# Side-chain replacements in a minibinder against a putative Rubrivivax N-acetyltransferase

The target is a putative N-acetyltransferase from Rubrivivax.

Target sequence: MTQHTPPALEVRPARPEDRALVEAMMVPYLRGFGAEAPYPGLERYGSDARCTALLLWLDGAAGGFALLEQVDAGTTELVEFYVAAQHRHQGCGRRAAEAVFALRPGRWRVGVRQDNGPALVFWRAVLAGKPGLTVREHARPPAWIYEFDASF

Starting binder sequence: MKIKVSDLSYEEKRKLLELRKELIRKAKEAGFSEDEAYEIAPEIFGKLFPNLNIAYLWWVLDRIDRE

This is the structural model for those sequences.
Amino acid sequence: MTQHTPPALEVRPARPEDRALVEAMMVPYLRGFGAEAPYPGLERYGSDARCTALLLWLDGAAGGFALLEQVDAGTTELVEFYVAAQHRHQGCGRRAAEAVFALRPGRWRVGVRQDNGPALVFWRAVLAGKPGLTVREHARPPAWIYEFDASF
Amino acid sequence: MKIKVSDLSYEEKRKLLELRKELIRKAKEAGFSEDEAYEIAPEIFGKLFPNLNIAYLWWVLDRIDRE
């Protein structure tokens, strides 16, 4: 089979049996910006109704994850977002981010550390590339905060 | 002499989180906006704890504060 199409992408909630996959991917995720395992409060993503872990499936295999938190009735925060390195040069990160936002129409918040240049480039490109999207950016050192409405 | 954030106990991290909250509150009482208070607090922490990686500590405290 040839690779004439983009990798198949599926985004779904992590189940209890998927916890090990999230934990395994958390290691390279944290290492990528100098953080250390274990991830603080990961247990909330199996016991707190406001907290949702998503798996990103790429070509039928776990290729990333997202951690979401409902911060109020209409606003979701994308707390963590990871796409495995082998998928990052194929536009999979952008497609995955858009798919995550589509799962929860409404207001979103994404915080990015100011010293994380690659993440800043990524998120600015994802958000700027969405026609009709109004994005508010403001500083809250040591982070930039991006807020937008993905209801459309 | 550097102290790694990962070497701090959960209790020590909770105390640092409470200190952060107090600094934010006092800055706001002094007339700073919320955004200004959040801008000032990591700088103050950097002076109080010059041996800690403040940016990483801030990230850790944000995650603990979500509990």

Nothing here was measured: all structures and outcomes are computed predictions.

## Round 1: S6T

S6T adds a methyl group to a binder loop serine, whose contacts are unknown because the starting design has no reliable placement on the target. Predicted affinity is maintained. The variant is equally hard to place, and the starting sequence remains the working design.

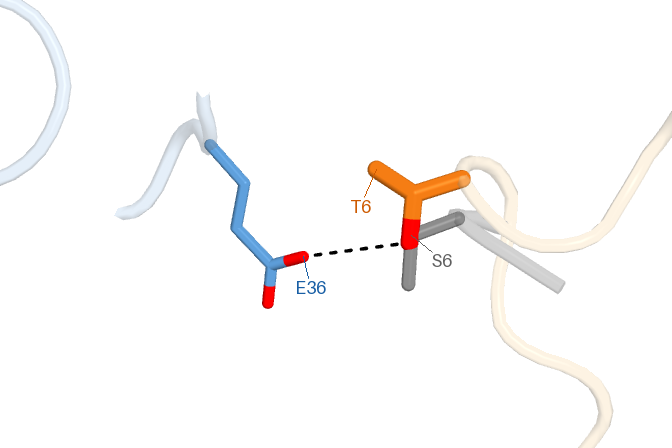
S6T near target E36, with the old side chain in gray, the new one in orange and target residues in blue. These views use one predicted model apiece and draw its polar contacts as dashes; a bond that most other predictions lack is treated as absent in the text.

## Round 2: W59R

W59R puts a flexible cation in place of a helix 3 tryptophan with no assignable partners. For the binder carrying it, predicted association is disfavored relative to the working design. Neither version settles into a dependable pose, so contacts cannot explain the difference, and W59 stays.

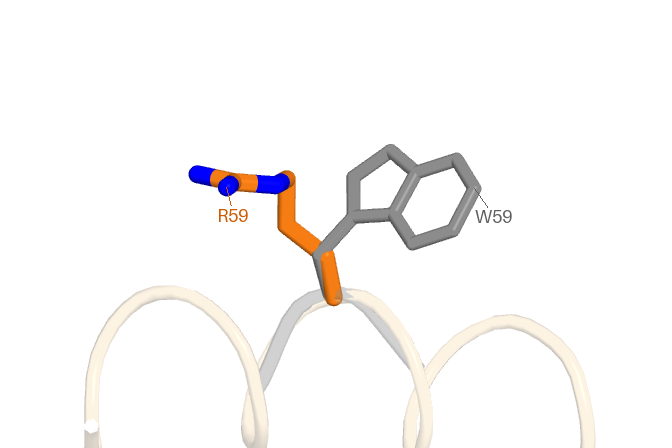
W59R, with the old binder laid onto the new pose and no target residue close enough to draw.

## Round 3: W58F

W58F trims the neighboring tryptophan, also without known contacts, to a smaller aromatic ring. Its computed effect on binding is favorable. The binder now takes a defined position, with F58 against target P142. The phenyl ring may fit this proline better than the bulkier indole does. W58F enters the working design.

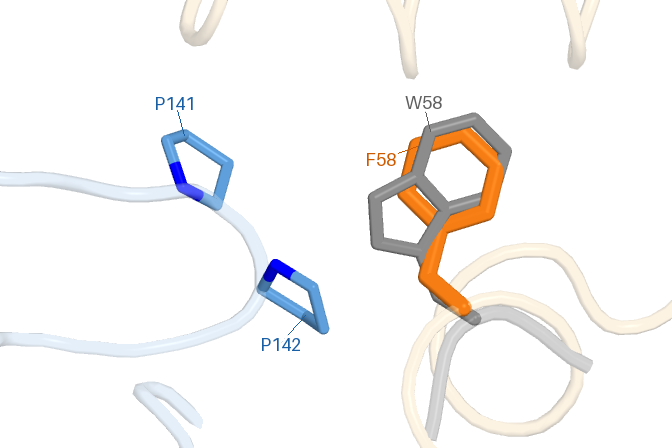
W58F beside target P141 and P142.

## Round 4: E34D+W59L

Binder E34, in helix 2, grazes target R140, while binder W59 lies against target L30, F33, A35, Y39 and R113. With both side chains shortened by E34D+W59L, predicted affinity worsens. The pose becomes uncertain, and the pair is dropped. Leucine probably cannot cover the broad, largely nonpolar patch under the indole, although E34D may also contribute.

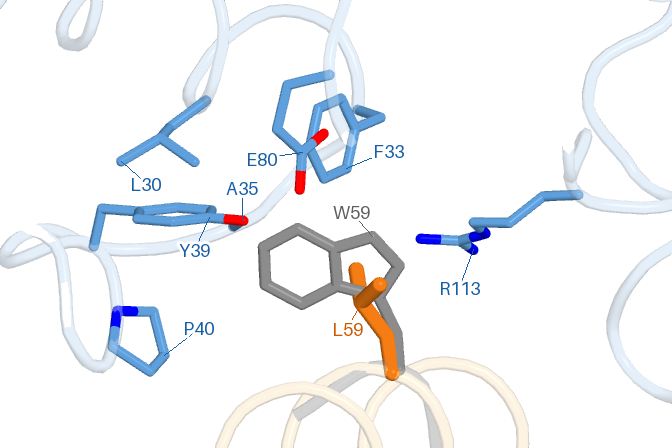
W59L, laid onto the earlier pose, among target L30, F33, A35, Y39 and R113.

## Round 5: A55I

A55I enlarges a helix 3 alanine that rests on target P142. The variant's modelled association is on par with that of the working design. I55 keeps the proline contact and also reaches target R113, but the added packing brings no evident benefit, and alanine is retained.

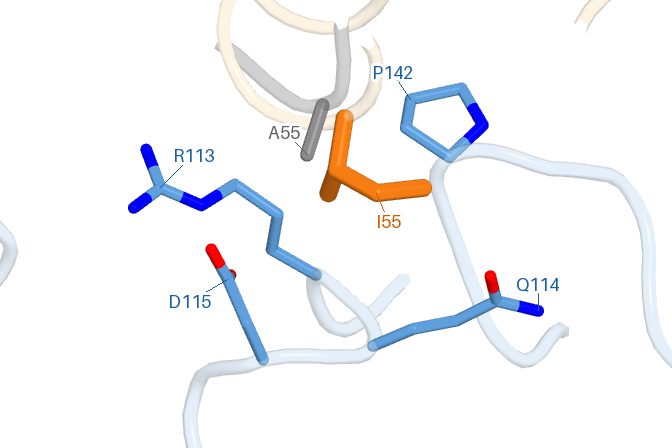
A55I with target R113, Q114, D115 and P142.

## Round 6: R63L

R63L removes a helix 3 arginine that lies along target Y39 and P40, hydrogen bonds to the V79 backbone and forms a salt bridge with E80. The predicted effect on binding is strongly unfavorable. No reliable pose remains, plausibly because leucine offers nonpolar surface without the charge or hydrogen bond donors of arginine. R63 stays.

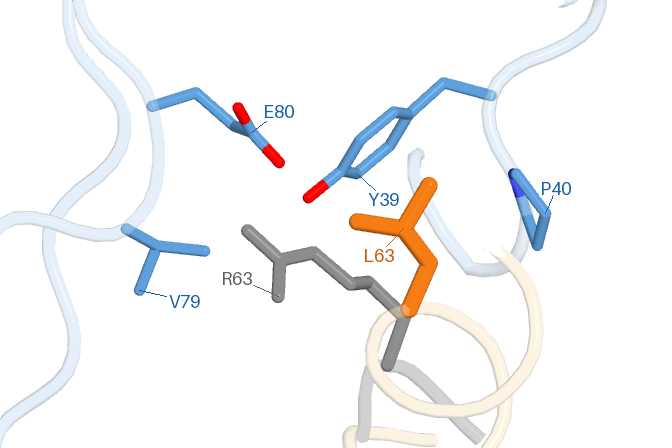
R63L with target Y39, P40, V79 and E80.

## Round 7: R66W

Binder R66, in helix 3, forms salt bridges with target E69 and E77, touches V79 and makes a backbone hydrogen bond to R44. With R66W, expected affinity falls sharply. The binder loses its defined placement, which suggests that a bulky neutral ring is poorly suited to this acidic patch. The replacement is discarded.

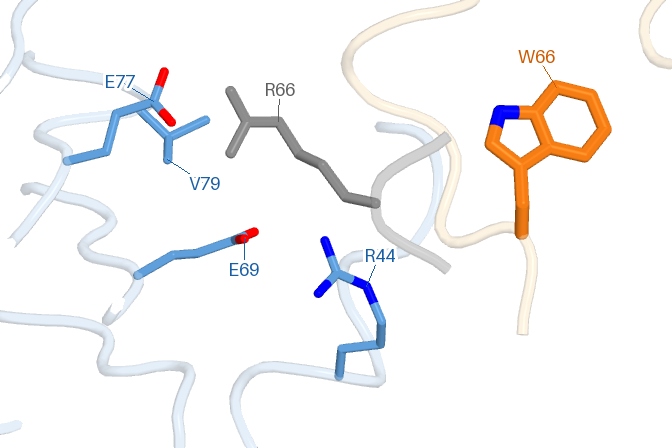
R66W, laid onto the earlier pose, with target R44, E69, E77 and V79.

## Round 8: R66K

R66K exchanges the arginine paired with target E69 and E77 for another cation. For this binder, predicted association is disfavored relative to the working design. Its pose is uncertain, though the penalty is smaller than with tryptophan. Charge seems to help, but lysine lacks the reach and the planar, hydrogen-bonding guanidinium group of arginine. R66 is kept.

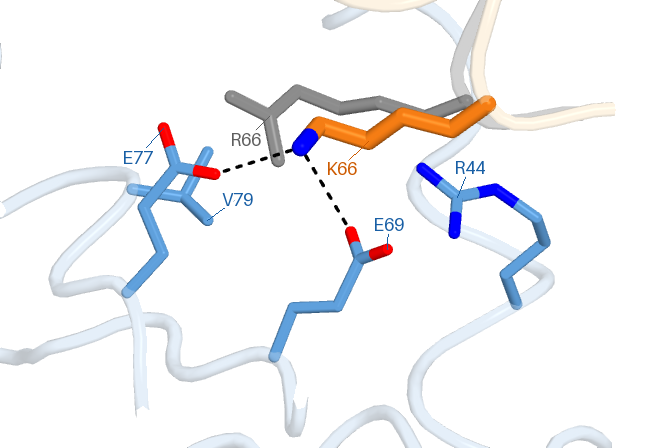
R66K with target R44, E69, E77 and V79.

## Round 9: A55G

A55G deletes the binder methyl group that meets target P142. The computed effect on binding is neutral. Glycine only brushes the proline, so the alanine contact appears to contribute little in this design. The working design is unchanged.

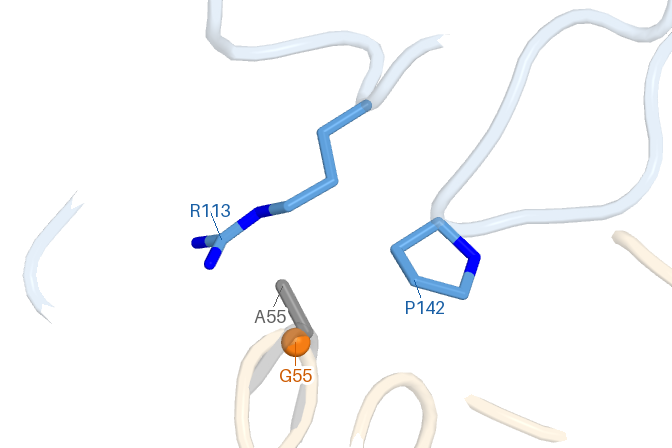
A55G near target R113 and P142.

## Round 10: Y38Q+R66Y

Y38Q+R66Y alters a helix 2 tyrosine lying against target R140 and the arginine that pairs with target E69 and E77. Predicted affinity worsens greatly. The variant cannot be placed reliably and is set aside. Loss of the R66 salt bridges would fit rounds 7 and 8, but this round does not separate the two replacements.

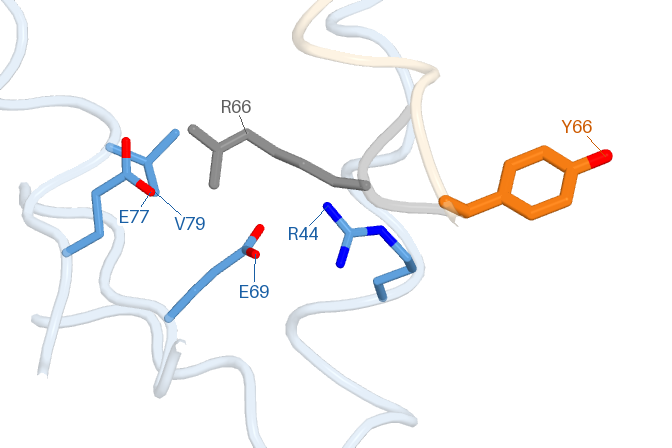
R66Y, laid onto the earlier pose, with target R44, E69, E77 and V79.

## Round 11: S6D+E67M

S6D+E67M changes loop residues near opposite ends of the binder chain. In the working design, S6 hydrogen bonds to target E36, and E67 sits close to the like charge of target E43. The variant's predicted association is favored over that of the working design.

D6 hydrogen bonds to the backbone of target E36 and A37 and rests against A37, while M67 covers target P40, G41 and R44. Binder Y56 loses its hydrogen bond to the target E36 backbone. Relief of repulsion, new nonpolar packing and anchoring by aspartate could each help, so neither replacement can take sole credit. Both are carried forward.

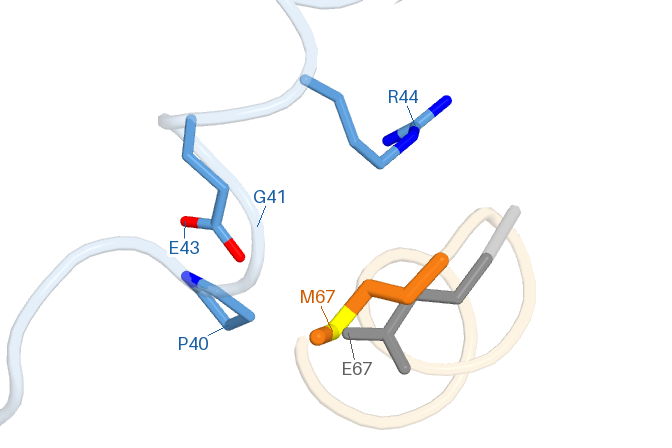
E67M with target P40, G41, E43 and R44.

## Round 12: Y56L+R66Y

Y56L+R66Y changes two helix 3 residues: Y56, which touches target A35, and R66, still paired with target E69 and E77. The modelled effect on binding is strongly unfavorable. The pose is no longer defined, and neither replacement is kept. R66Y, shared with round 10, is the likelier cause, while the effect of Y56L alone is unknown.

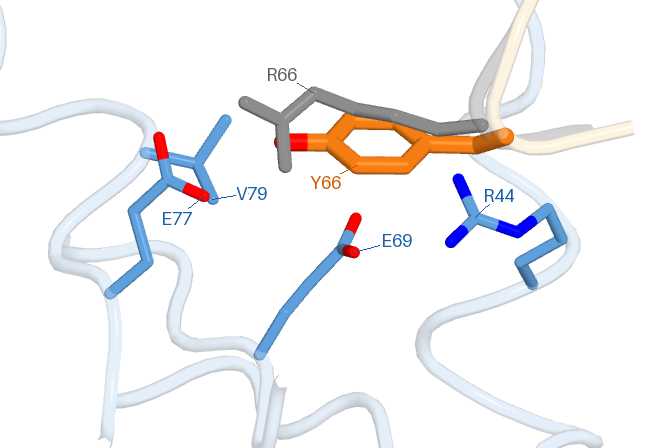
R66Y, superimposed on the earlier pose, beside target R44, E69, E77 and V79.

## Round 13: Y38Q

Y38Q, now alone, substitutes an amide for the binder ring that lies against target R140. Predicted affinity is maintained. Q38 still contacts R140, so an aromatic side chain seems dispensable here. This points to R66Y as the source of the loss in round 10, although the background has since changed. The working design keeps Y38.

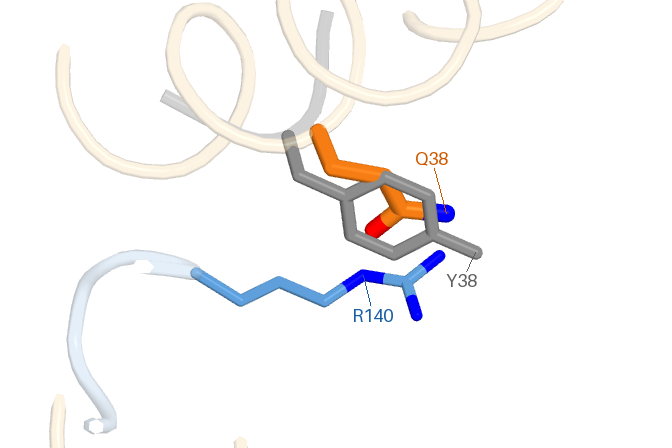
Y38Q beside target R140.

## Round 14: R66Q

R66Q places a polar, neutral side chain where the binder arginine engages target E69 and E77. For this variant, computed association is heavily disfavored relative to the working design. No dependable pose emerges. Glutamine can donate hydrogen bonds but cannot form salt bridges, and its larger penalty compared with lysine supports a need for positive charge. R66 remains.

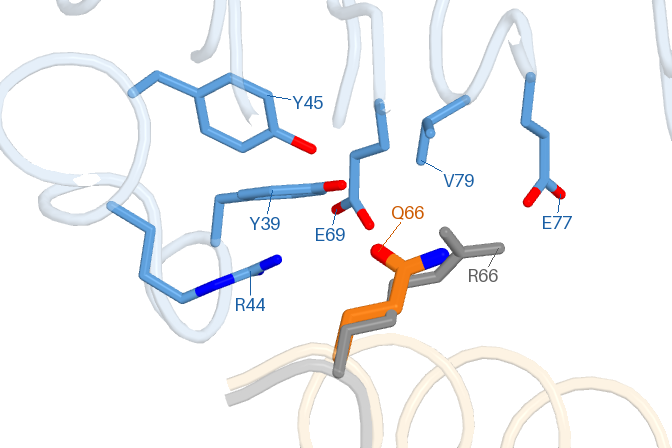
R66Q among target Y39, R44, Y45, E69, E77 and V79.

## Round 15: A55I

A55I returns in a binder that now carries S6D+E67M, with A55 still resting on target P142. Its predicted effect on binding is favorable. I55 contacts target D115 and P142. Elsewhere, binder R20 gains a hydrogen bond to the target P141 backbone, and binder Y56 meets target R113.

The same replacement was neutral in round 5, so its value appears to depend on context. The loop changes may seat the binder in a way that lets the larger side chain contribute. A55I joins the working design.

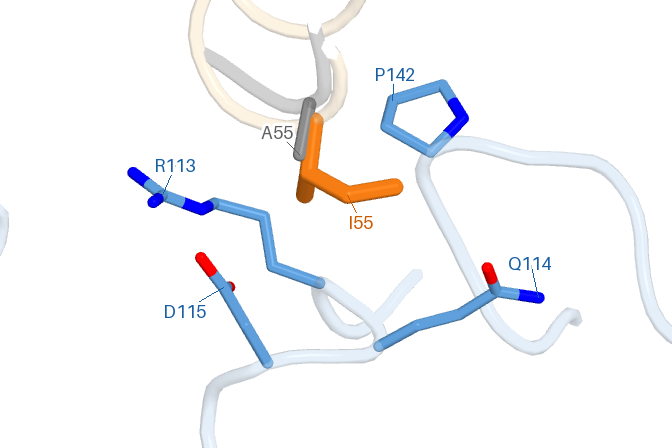
A55I beside target R113, Q114, D115 and P142.

## Round 16: I55E+I64L

I55E+I64L replaces two helix 3 isoleucines, the first touching target D115 and P142 and the second target P40. Expected affinity drops steeply. The binder's placement becomes unreliable, and the pair is rejected. Because position 55 has accepted glycine, alanine and isoleucine, repulsion between glutamate and target D115 is a plausible cause, but the altered branching at position 64 cannot be excluded.

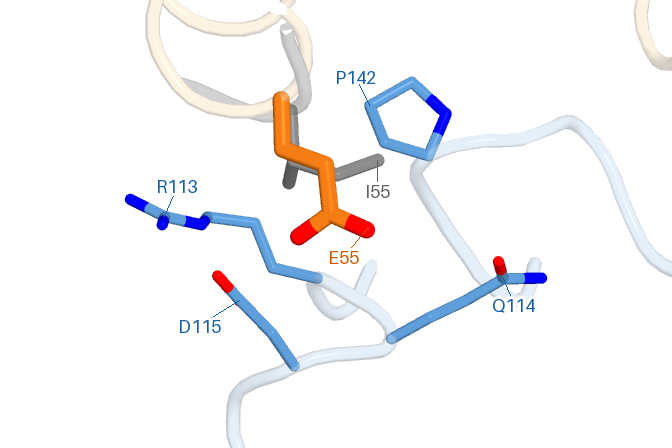
I55E with target R113, Q114, D115 and P142.

## Round 17: R63M

R63M substitutes a long, flexible, uncharged side chain for the binder arginine that contacts target Y39, P40, V79 and E80. Predicted association is strongly disfavored relative to the working design. As with leucine, the defined pose is lost. Nonpolar length apparently cannot make up for the polar bonds to target E80 and the V79 backbone, and R63 is retained.

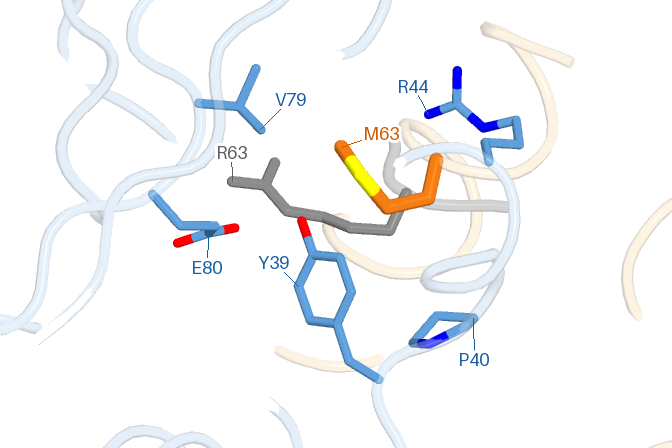
R63M among target Y39, P40, R44, V79 and E80.

## Round 18: P42Y

P42Y replaces a helix 2 proline that sits against target P141. The computed effect on binding is strongly favorable. Y42 meets the same target proline, while the surrounding contacts rearrange. Binder D35 gains packing and a hydrogen bond with target H138, and binder E34 trades a salt bridge with target R140 for packing. Target P141 loses its contact with binder E39 and its backbone hydrogen bond with binder R20.

These exchanges do not clearly explain so large a gain. Aromatic rings stack well on proline, and removing a proline may also let helix 2 adopt a more suitable shape. P42Y is carried forward.

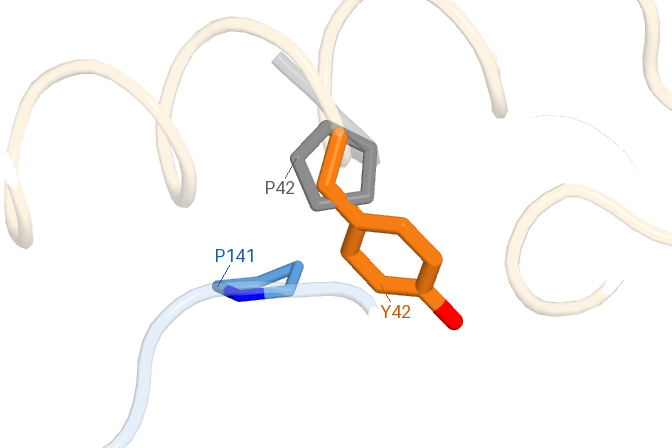
P42Y beside target P141.

## Round 19: D7S

D7S removes the charge from a binder loop residue that has no persistent contact with the target. Predicted affinity is maintained. Serine finds no lasting partner either, consistent with a position outside the interface, and D7 stays.

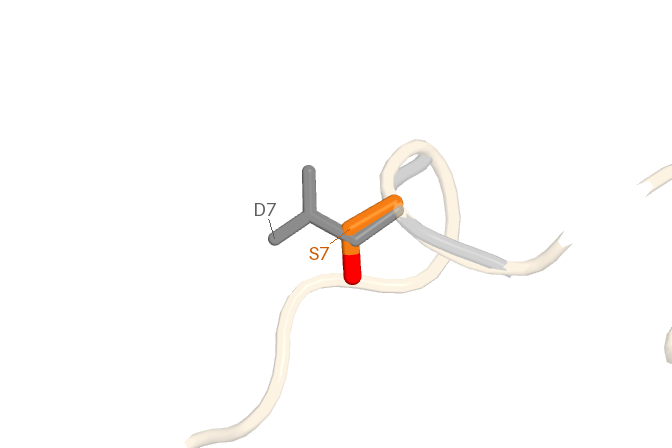
D7S, with no target residue close enough to draw.

## The resulting design

The best design is that of round 18, carrying S6D+P42Y+A55I+W58F+E67M. It is predicted to bind far better than the starting sequence, and its interface is modelled with confidence.

Final sequence: MKIKVDDLSYEEKRKLLELRKELIRKAKEAGFSEDEAYEIAYEIFGKLFPNLNIIYLFWVLDRIDRM

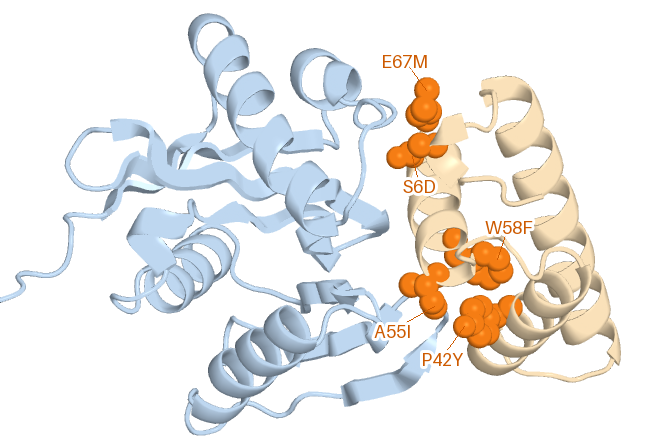
The whole final complex, with the target in pale blue, the binder in pale orange and side chains that differ from the start as orange spheres.

## What the predictions favor

Binder helix 3 carries the core of the interface. The predictions favor arginine at position 63, facing target E80 and the V79 backbone, and at position 66, facing target E69 and E77. They also favor keeping W59 against target F33, Y39, R113 and P142.

Around target P141 and P142, the preference is for aromatic or nonpolar binder side chains of suitable size: tyrosine at 42, phenylalanine rather than tryptophan at 58 and, once the loop replacements are present, isoleucine at 55. Those loop residues are supported only as a pair, with D6 at the target E36 backbone and M67 on target P40 and G41. Binder D35 engages target H138 and R140 but is untested, while positions 7 and 38 tolerate serine and glutamine, respectively.

The clearest thing to avoid is an uncharged residue at binder position 63 or 66, and even lysine falls short at 66. Replacing W59 is also disfavored. On less direct evidence, the predictions argue against acidic side chains at 55 and 67, where they would lie near target D115 and E43.